# Shaping a minibinder against an Hpt domain

A histidine stands out on one helix of this site, flanked by lysines and close to a nonpolar stretch of leucine, isoleucine and methionine side chains. The target is an Hpt domain-containing protein from Flavobacteriaceae, and the binder is a 93-residue minibinder. Every structure and binding outcome here is a prediction, with no measurement behind it.

Target sequence: MDEVPNLDYICKLSAGNVTIKNKLINILKEEFPQDVINYHRKINNNELIEASQNVHKIKHKIMILGLVEDYNLSIKHELSLKENNIFFKEDFEIILKKISDYIIKIQE

Starting binder: SVEEKIKQMKKMLKEVYNEDLSEEELLKILKKIFGPEGSDLDSEVGLQVIKQMVEKIRSGEISLEEMMKMIEDAFIKNKGDPSALFEIFDKLQ

Structure prediction before any mutation:
Amino acid sequence: MDEVPNLDYICKLSAGNVTIKNKLINILKEEFPQDVINYHRKINNNELIEASQNVHKIKHKIMILGLVEDYNLSIKHELSLKENNIFFKEDFEIILKKISDYIIKIQE
Amino acid sequence: SVEEKIKQMKKMLKEVYNEDLSEEELLKILKKIFGPEGSDLDSEVGLQVIKQMVEKIRSGEISLEEMMKMIEDAFIKNKGDPSALFEIFDKLQ
């Protein structure tokens, strides 16, 4: 079943405090695009071990968006990249696209 | 090292519980503990997790000693990675 990004985890972290919730969302909106740009740069340069470090940062953002299965896939991708293997590359792009589309829409 | 991260996390928990650290100071320490491997997101998550730990201790739901043990177990299991914070948080829910 295809998971849908959501704010449930962030809401729990913020414990009902709207200011904290918005701060977490803003950090996510600021960091995620840069993480993706950095990841793509490393992949495009065939720097796969360095790309795994970018996957490491991205997977925590996958987690807080409630994407449990995608988080597990990102762990596999990170480990594969450390072995110079891109087996999960296309699957990971689907995750990145899904999150990118979602975070643009959180606040109109 | 993992042992040093555990020591620092325990110290921070105790200092926050005693109201000896501001949120700015706590966030600065969290960024230092996780270093270049972490992000501002991980540090902010850490801040919120520690605050919820303190709330659980003050309510009497979990003792300070039990919480210190949870920190040890999570950081050993996760080899000092910020994922330990997510694991602790899940247990507090």
């Amino acid at each position: 079943m295809d998971e849908v990004p959501n704010l449930d985890y962030i809401c729990k972290l913020s414990a009902g405090n709207v200011t904290i919730k918005n701060k977490l969302i803003n950090i996510l909106k600021e960091e995620f695009p840069q993480d993706v740009i950095n990841y793509h740069r490393k992949i495009n340069n065939n720097e796969l071990i360095e790309a795994s470090q970018n996957v490491h940062k991205i997977k925590h953002k996958i987690m807080i968006l409630g994407l449990v299965e995608d988080y597990n896939l990102s762990i596999k991708h990170e480990l594969s990249l450390k072995e110079n293997n891109i087996f999960f590359k296309e699957d990971f792009e689907i995750i990145l696209k899904k999150i990118s589309d979602y975070i643009i829409k959180i606040q109109e | 090292s993992v042992e040093e991260k555990i020591k620092q996390m325990k110290k921070m928990l105790k200092e926050v519980y005693n109201e000896d650290l501001s949120e700015e100071e706590l966030l600065k320490i969290l960024k230092k503990i996780f270093g270049p491997e972490g992000s501002d997101l991980d540090s902010e998550v850490g801040l919120q997790v520690i605050k919820q730990m303190v709330e659980k201790i003050r309510s009497g739901e979990i003792s300070l000693e039990e919480m210190m043990k949870m920190i040890e177990d999570a950081f050993i299991k996760n080899k000092g990675d910020p994922s330990a914070l997510f694991e602790i948080f899940d247990k507090l829910q």

That histidine is the target's His60, and the binder meets the surface around it mainly with helices 3 and 5 and nearby loops. Each variant is built on the incumbent, the best design so far, and compared with it. Swapped residues always belong to the binder, and the partners they touch belong to the target.

## 1. L27A+E44A+P82R+F89W

Binder Leu27 only grazes target Lys23, while Glu44 forms a salt bridge with that lysine and lies against Leu24 and Ile27. Pro82 rests on His60, and Phe89 covers Tyr9, Lys12 and Leu13.

The set is worth a look because it is predicted to impair binding severely. No reliable complex emerges. Losing the salt bridge or adding bulk at 82 and 89 could each contribute.

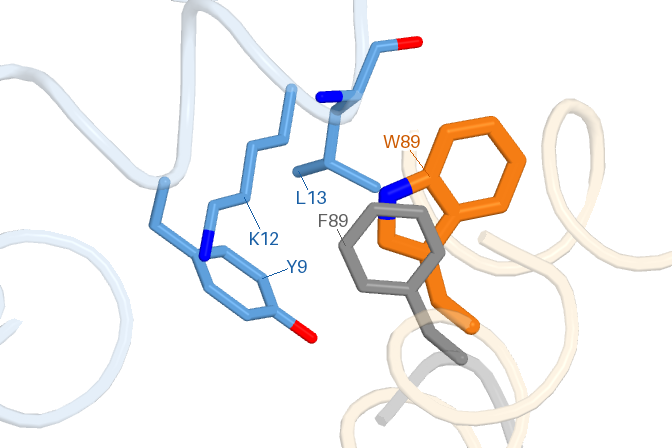
F89W beside target Tyr9, Lys12 and Leu13, with the old side chain gray, the new one orange and target residues blue. These views use one predicted model apiece and draw its polar contacts as dashes; a bond that most other predictions lack is treated as absent in the text.

## 2. F86W+F89L

Binder Phe86 contacts target Tyr9, His60, Met63 and Ile64 and makes a backbone hydrogen bond to Tyr9. Phe89 sits nearby on Tyr9, Lys12 and Leu13.

Compared with the incumbent, the pair produces looser predicted binding. Trp86 keeps the packing but loses the hydrogen bond, and Leu89 holds only Leu13, although binder Gln93 now reaches Lys12. Weaker engagement of Tyr9 may be the cost.

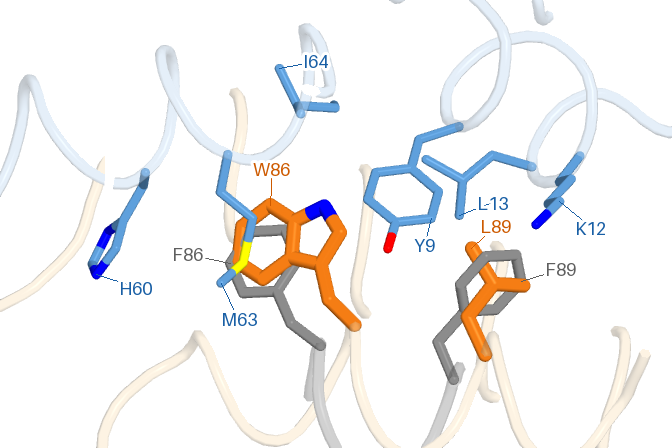
F86W and F89L with target Tyr9, Lys12, Leu13, His60, Met63 and Ile64.

## 3. L41F+F89Y

Binder Leu41, on helix 3, nestles among target Ile27, Lys61 and Ile64. The other swap adds a hydroxyl to the ring covering Tyr9, Lys12 and Leu13.

Owing to these swaps, the modelled complex weakens. Phe41 adds Leu24, Leu28 and a backbone hydrogen bond to Glu31, while Tyr89 lets go of Lys12. Broader contact need not mean a better fit: the rigid ring may suit this hollow less well than leucine.

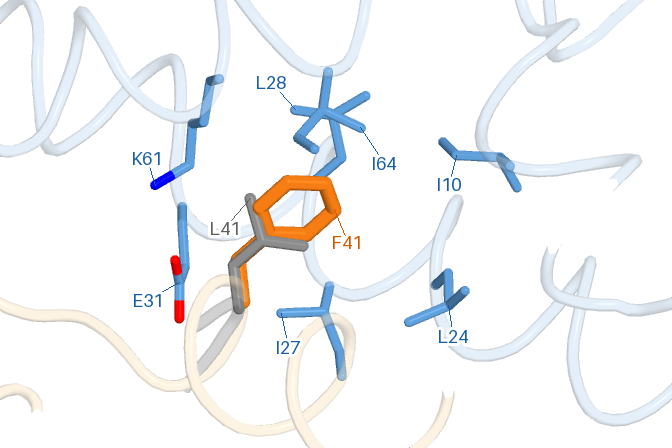
L41F among target Leu24, Ile27, Leu28, Glu31, Lys61 and Ile64.

## 4. E37Q+L41V+Q52E+D90S

Binder Glu37 skims target His56 and Lys57, and Leu41 touches Ile27, Lys61 and Ile64. Gln52 hydrogen-bonds to the backbone of Lys12 and Leu13, and Asp90 to Tyr9.

In silico, affinity declines relative to the incumbent. Gln37 remains marginal, Val41 falls short of Ile64, and Ser90 hardly reaches Tyr9, which binder Phe86 also stops packing against. Glu52 disengages, plausibly because a carboxylate cannot donate hydrogen bonds to backbone carbonyls.

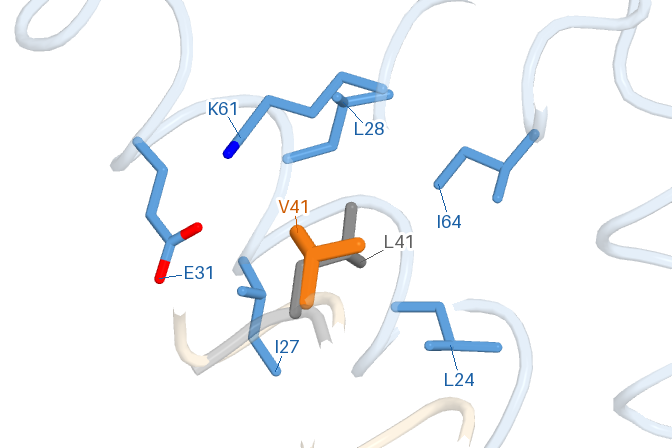
L41V facing target Ile27, Lys61, Ile64 and their neighbors.

## 5. E37L+P82I+L85M+F89V

Binder Glu37 lies at the fringe of target His56 and Lys57. On helix 5, Pro82 touches His60, Leu85 has no lasting partner, and Phe89 spans Tyr9, Lys12 and Leu13.

This variant is predicted to be a better binder than the incumbent, and all four swaps carry forward. Leu37 settles on Gln53 and His56, Ile82 and Val89 keep their predecessors' partners, and Met85 stays uninvolved.

Binder Asp90 gains packing on Tyr9 and a salt bridge to Lys12. Asp81 trades its His56 hydrogen bond for one to Tyr71, and Phe86 leaves His60. New nonpolar contact at 37 and a reseated helix 5 may both help, but no swap is isolated.

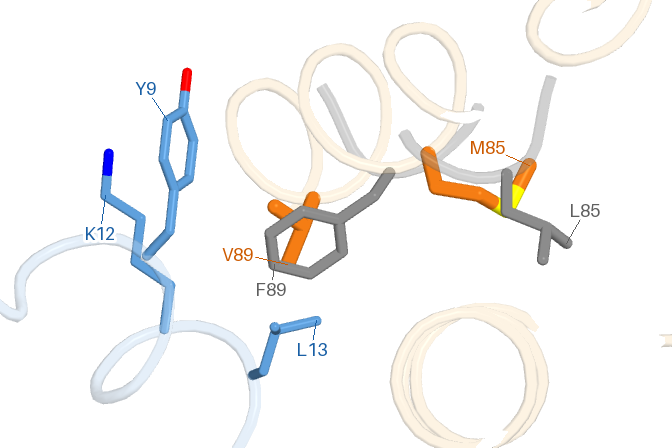
F89V and L85M near target Tyr9, Lys12 and Leu13.

## 6. D42S+I82L

Both binder positions meet target His60: Asp42 through a hydrogen bond and packing, Ile82 through packing alone.

These modest-looking swaps deserve attention because they sharply impair predicted binding. The variant finds no dependable placement. Serine lacks aspartate's charge and reach, and leucine branches differently from isoleucine, so the grip on His60 may fail from either side.

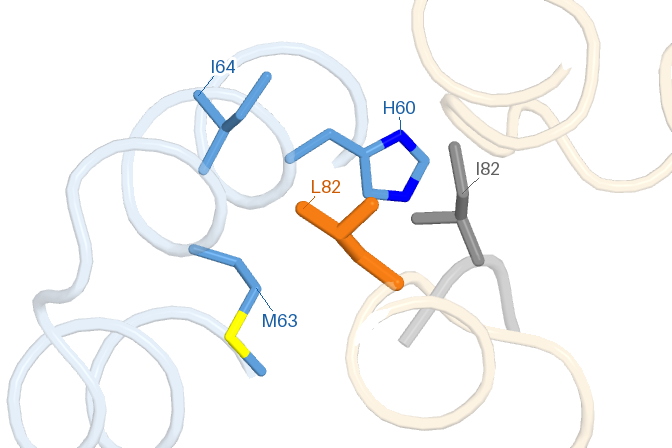
I82L laid onto the incumbent's pose, beside target His60, Met63 and Ile64.

## 7. Q52K+D81N+I82A+F86I

Binder Gln52 bonds to the backbone of target Lys12 and Leu13. Asp81 pairs with Lys59 and hydrogen-bonds to His60 and Tyr71. Ile82 leans on His60, and Phe86 on Tyr9, Met63 and Ile64.

Against the incumbent, the combination gives looser computed binding. Ala82 and Ile86 keep their partners, Lys52 retains the bond to Lys12, and binder Leu41 even gains contacts. Asn81, however, only brushes His56 and His60, making the lost charge a reasonable suspect.

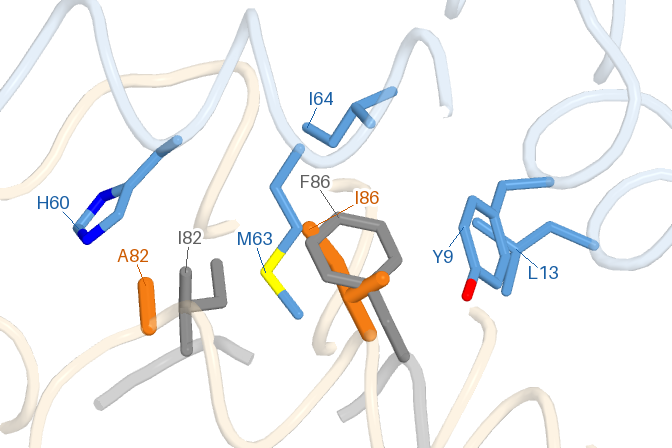
F86I and I82A with target Tyr9, Leu13, His60, Met63 and Ile64.

## 8. L41R+V49Y+D90N+Q93R

Binder Leu41 sits among target Ile27, Lys61 and Ile64, and Val49 grazes Leu13. Asp90 engages Tyr9 and Lys12, and Gln93 also touches Lys12.

With these swaps, the predicted complex weakens drastically, leaving no trustworthy pose. Arg41 would bring charge into a largely nonpolar hollow, while Asn90 and Arg93 would replace attraction to Lys12 with possible repulsion.

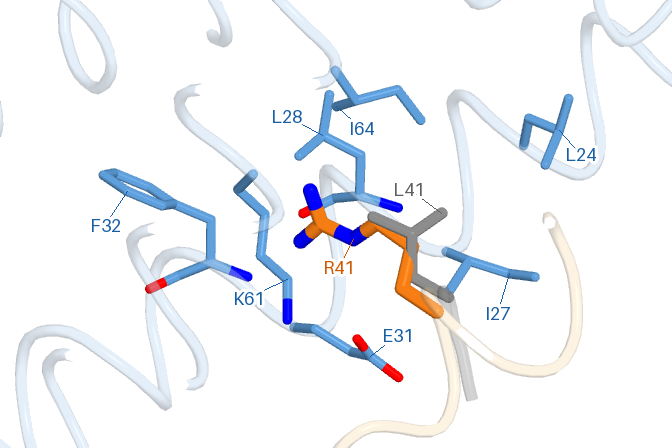
L41R laid onto the incumbent's pose, among target Leu24, Ile27, Leu28, Glu31, Lys61 and Ile64.

## 9. L37F+S39A+E44Q+Q48R

Binder Leu37 covers target Gln53 and His56, and Ser39 hydrogen-bonds to Glu31. Glu44 holds Lys23, Leu24 and Ile27, while Gln48 lies on Leu13 and Ile20.

Computed affinity falls below the incumbent's. Phe37 and Arg48 keep the same partners, but Ala39 has no hydroxyl for Glu31, and neutral Gln44 loses the salt bridge and most of its packing. Those polar losses seem the likelier cause.

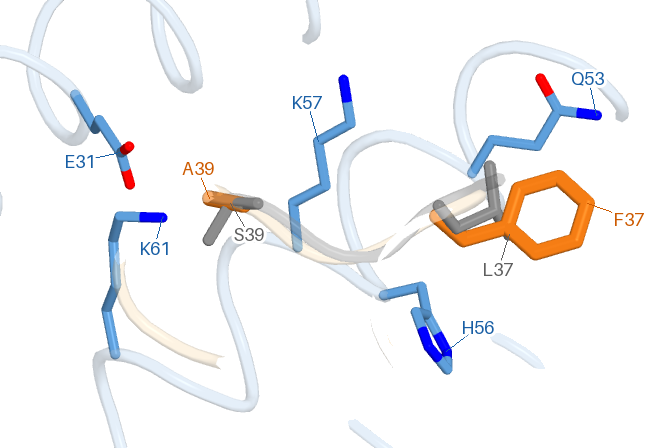
L37F and S39A beside target Glu31, Gln53, His56, Lys57 and Lys61.

## 10. L37V+L41G+F86Q+Q93H

Binder Leu37 touches target Gln53 and His56, and Gln93 touches Lys12. Leu41 (against Ile27, Lys61 and Ile64) and Phe86 (against Tyr9, Met63 and Ile64) fill the middle of the site.

The variant is predicted to be a far worse binder than the incumbent. Val37 and His93 preserve their contacts, but Gly41 offers just a backbone hydrogen bond to Glu31, and Gln86 keeps only Met63. Stripping the nonpolar center probably explains much of the drop.

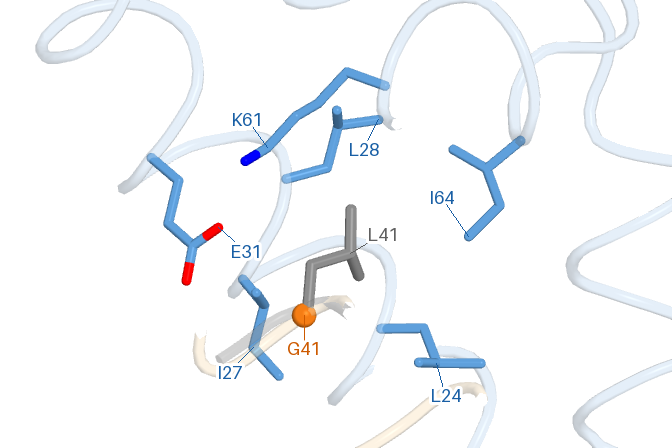
L41G opposite target Leu24, Ile27, Leu28, Glu31, Lys61 and Ile64.

## 11. L37M+F86W

Binder Leu37 rests against target Gln53 and His56, and Phe86 against Tyr9, Met63 and Ile64.

The pair merits a look because it impairs modelled binding. Met37 keeps both partners, but Trp86 loses Ile64. Binder Leu41 gains a backbone bond to Glu31, while Gln48 leaves Leu13 and Asp81 leaves Tyr71. Together with variant 2, this suggests tryptophan is too bulky at 86, though it is never tested alone.

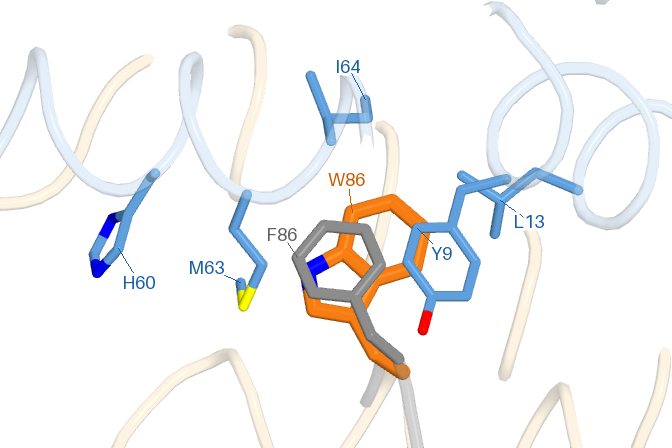
F86W with target Tyr9, Leu13, His60, Met63 and Ile64.

## 12. L37R+L41A+S83D+D90Q

Binder Leu37 meets target Gln53 and His56, and Leu41 meets Ile27, Lys61 and Ile64. Ser83 lies close to Met63 and Tyr71, and Asp90 holds Tyr9 and Lys12.

Relative to the incumbent, these swaps produce much looser predicted binding. Arg37 bonds to His56 and Glu78 but approaches the like-charged Lys82, and Asp83 engages Lys59 and His60. Meanwhile Ala41 scarcely reaches its hollow, Gln90 abandons both partners, and binder Asp81 loses its bonds to His60 and Tyr71. The new polar links apparently cannot repay those losses.

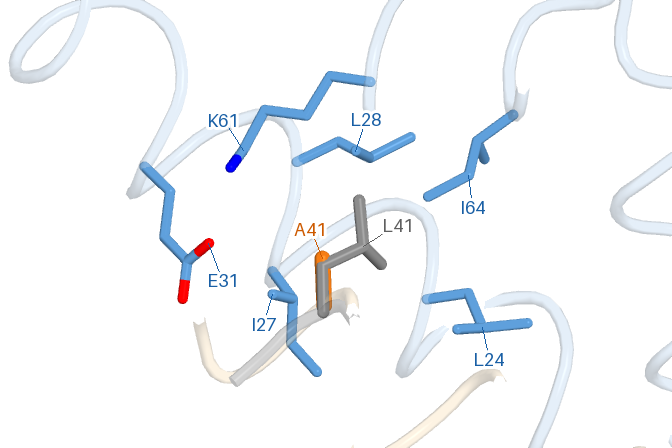
L41A facing target Leu24, Ile27, Leu28, Glu31, Lys61 and Ile64.

## 13. S39Y+L41W+Q52M+V89I

Binder Ser39 bonds to target Glu31, and Gln52 to the backbone of Lys12 and Leu13. Leu41 contacts Ile27, Lys61 and Ile64, and Val89 contacts Tyr9, Lys12 and Leu13.

Owing to this set, the modelled complex weakens greatly, and its arrangement is uncertain. Large rings at 39 and 41 could crowd the surface near Glu31, and methionine cannot reproduce glutamine's hydrogen bonds.

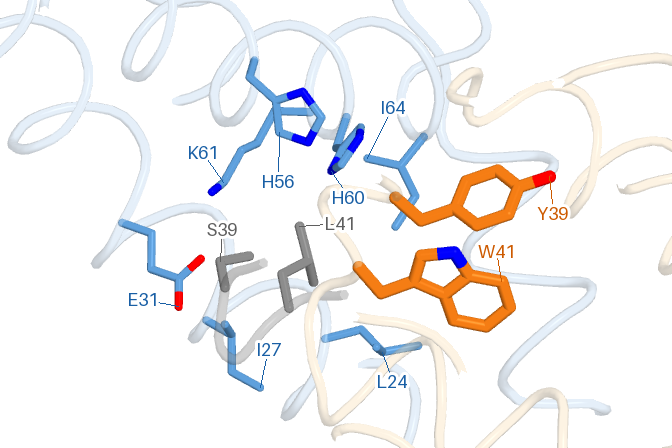
L41W and S39Y laid onto the incumbent's pose, near target Ile27, Glu31, His60, Lys61 and Ile64.

## 14. E44S+Q52E

Both swaps fall on helix 3, where binder Glu44 pairs with target Lys23 and lies across Leu24 and Ile27, and Gln52 bonds to the backbone of Lys12 and Leu13.

In silico, affinity drops steeply from the incumbent's. Ser44 makes only glancing contact, and Glu52 again has no stable partner. Binder Asp81 also loses Tyr71, and Val89 loses Lys12. Glu44 and Gln52 appear to be important anchors, although their shares cannot be separated.

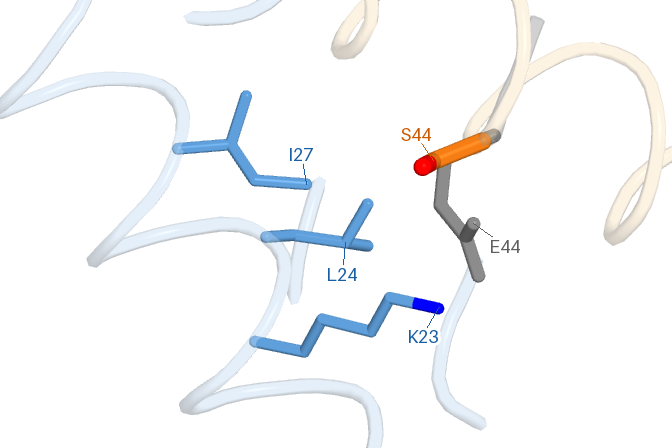
E44S beside target Lys23, Leu24 and Ile27.

## 15. I82Q+I88V+V89F+D90E

Along binder helix 5, Ile82 touches target His60, and Ile88 makes no lasting contact. Val89 covers Tyr9, Lys12 and Leu13, and Asp90 engages Tyr9 and Lys12.

The variant is expected to bind less well than the incumbent. Gln82 adds a hydrogen bond to His56, Val88 stays clear, and Phe89 keeps valine's partners. Glu90 loses the salt bridge and hydrogen bond despite retaining the charge, and binder Asp81 leaves Tyr71. Side-chain length may matter at 90, or the neighboring ring may interfere.

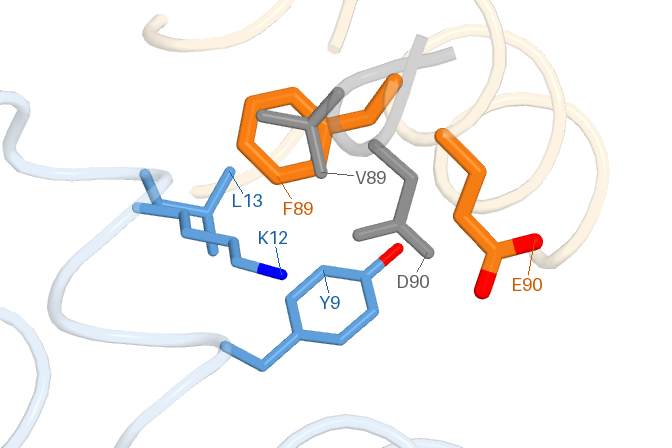
V89F and D90E near target Tyr9, Lys12 and Leu13.

## 16. E19G+F86L

Binder Glu19 occupies a loop with no persistent target contact. Phe86 presses on target Tyr9, Met63 and Ile64.

The pair is worth a look because it improves predicted binding, and both swaps carry forward. Leu86 keeps the same partners, Gly19 stays off the interface, and binder Leu41 extends to Leu24 and Leu28.

A smaller nonpolar residue at 86 may let the helices seat better. Yet Ile86 and the same Leu41 gains appeared in the less favorable variant 7, so these contacts are not a full explanation, and Gly19 may contribute.

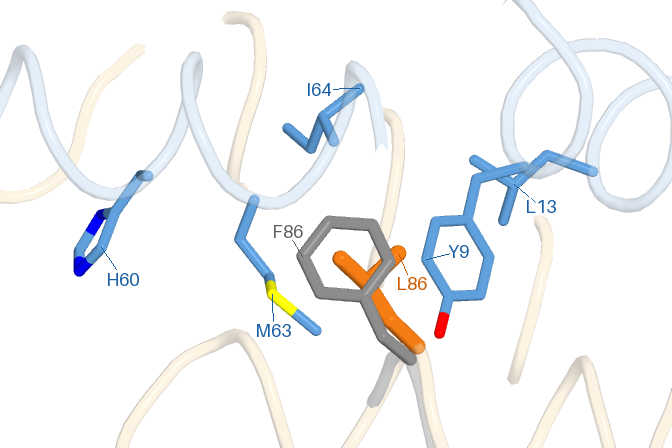
F86L with target Tyr9, Leu13, His60, Met63 and Ile64.

## 17. Q8K+S83A

Binder Gln8, on helix 1, has no steady partner, while Ser83 now rests on target Tyr71.

Compared with the incumbent, these swaps produce roughly equivalent predicted binding, and neither is kept. Lys8 stays off the interface and Ala83 still touches Tyr71, suggesting that the serine hydroxyl adds little.

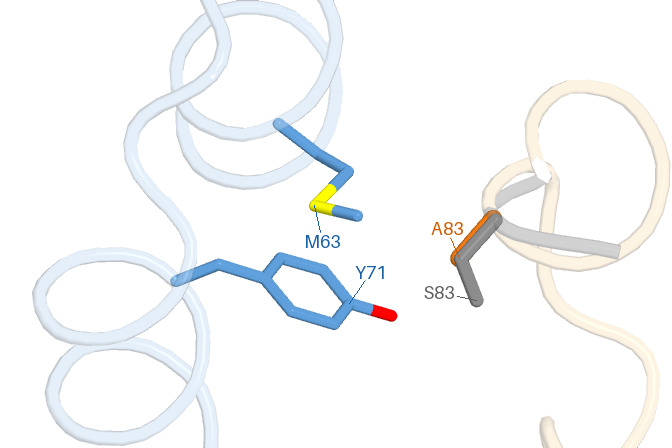
S83A beside target Met63 and Tyr71.

## The resulting design

The best design overall is variant 16, which differs from the start by E19G+E37L+P82I+L85M+F86L+F89V. It is predicted to bind better than the starting design, with a confidently modelled interface.

Final binder: SVEEKIKQMKKMLKEVYNGDLSEEELLKILKKIFGPLGSDLDSEVGLQVIKQMVEKIRSGEISLEEMMKMIEDAFIKNKGDISAMLEIVDKLQ

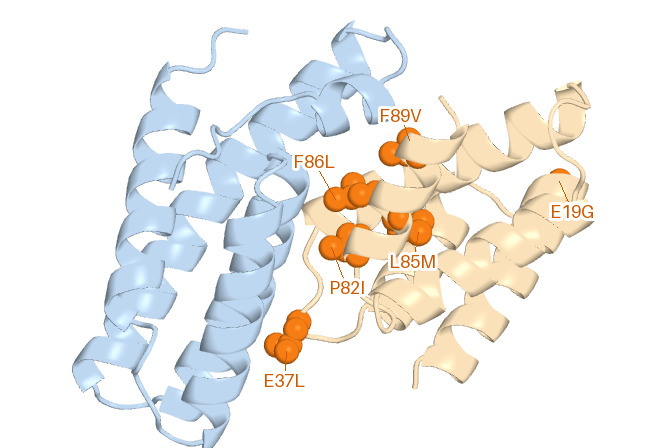
The whole final complex, with the target pale blue, the binder pale orange and the side chains that differ from the start as orange spheres.

## What this target wants

The predictions favor medium-sized nonpolar side chains at the center. Binder Leu41 fills the hollow of target Leu24, Ile27, Leu28, Lys61 and Ile64, and Leu86 covers Tyr9, Met63 and Ile64. Around them, Leu37 lies on Gln53 and His56, Ile82 on His60, and Val89 on Lys12 and Leu13.

At the lysine-rich rim, they favor acids of the right reach: binder Glu44 for target Lys23, Asp81 for Lys59, His60 and Tyr71, and Asp90 for Lys12. Binder Asp42 bonds to target His60, Ser39 to Glu31, and Gln52 to the backbone of Lys12 and Leu13. Binder positions 8 and 83 look more tolerant.

The predictions disfavor shrinking, enlarging or charging position 41, placing tryptophan or glutamine at 86, putting an acid at 52, and neutralizing the rim acids. Because every variant combines swaps, these preferences are inferred from recurring patterns. Throughout, well-fitted packing with intact polar anchors fares better than simply adding contacts.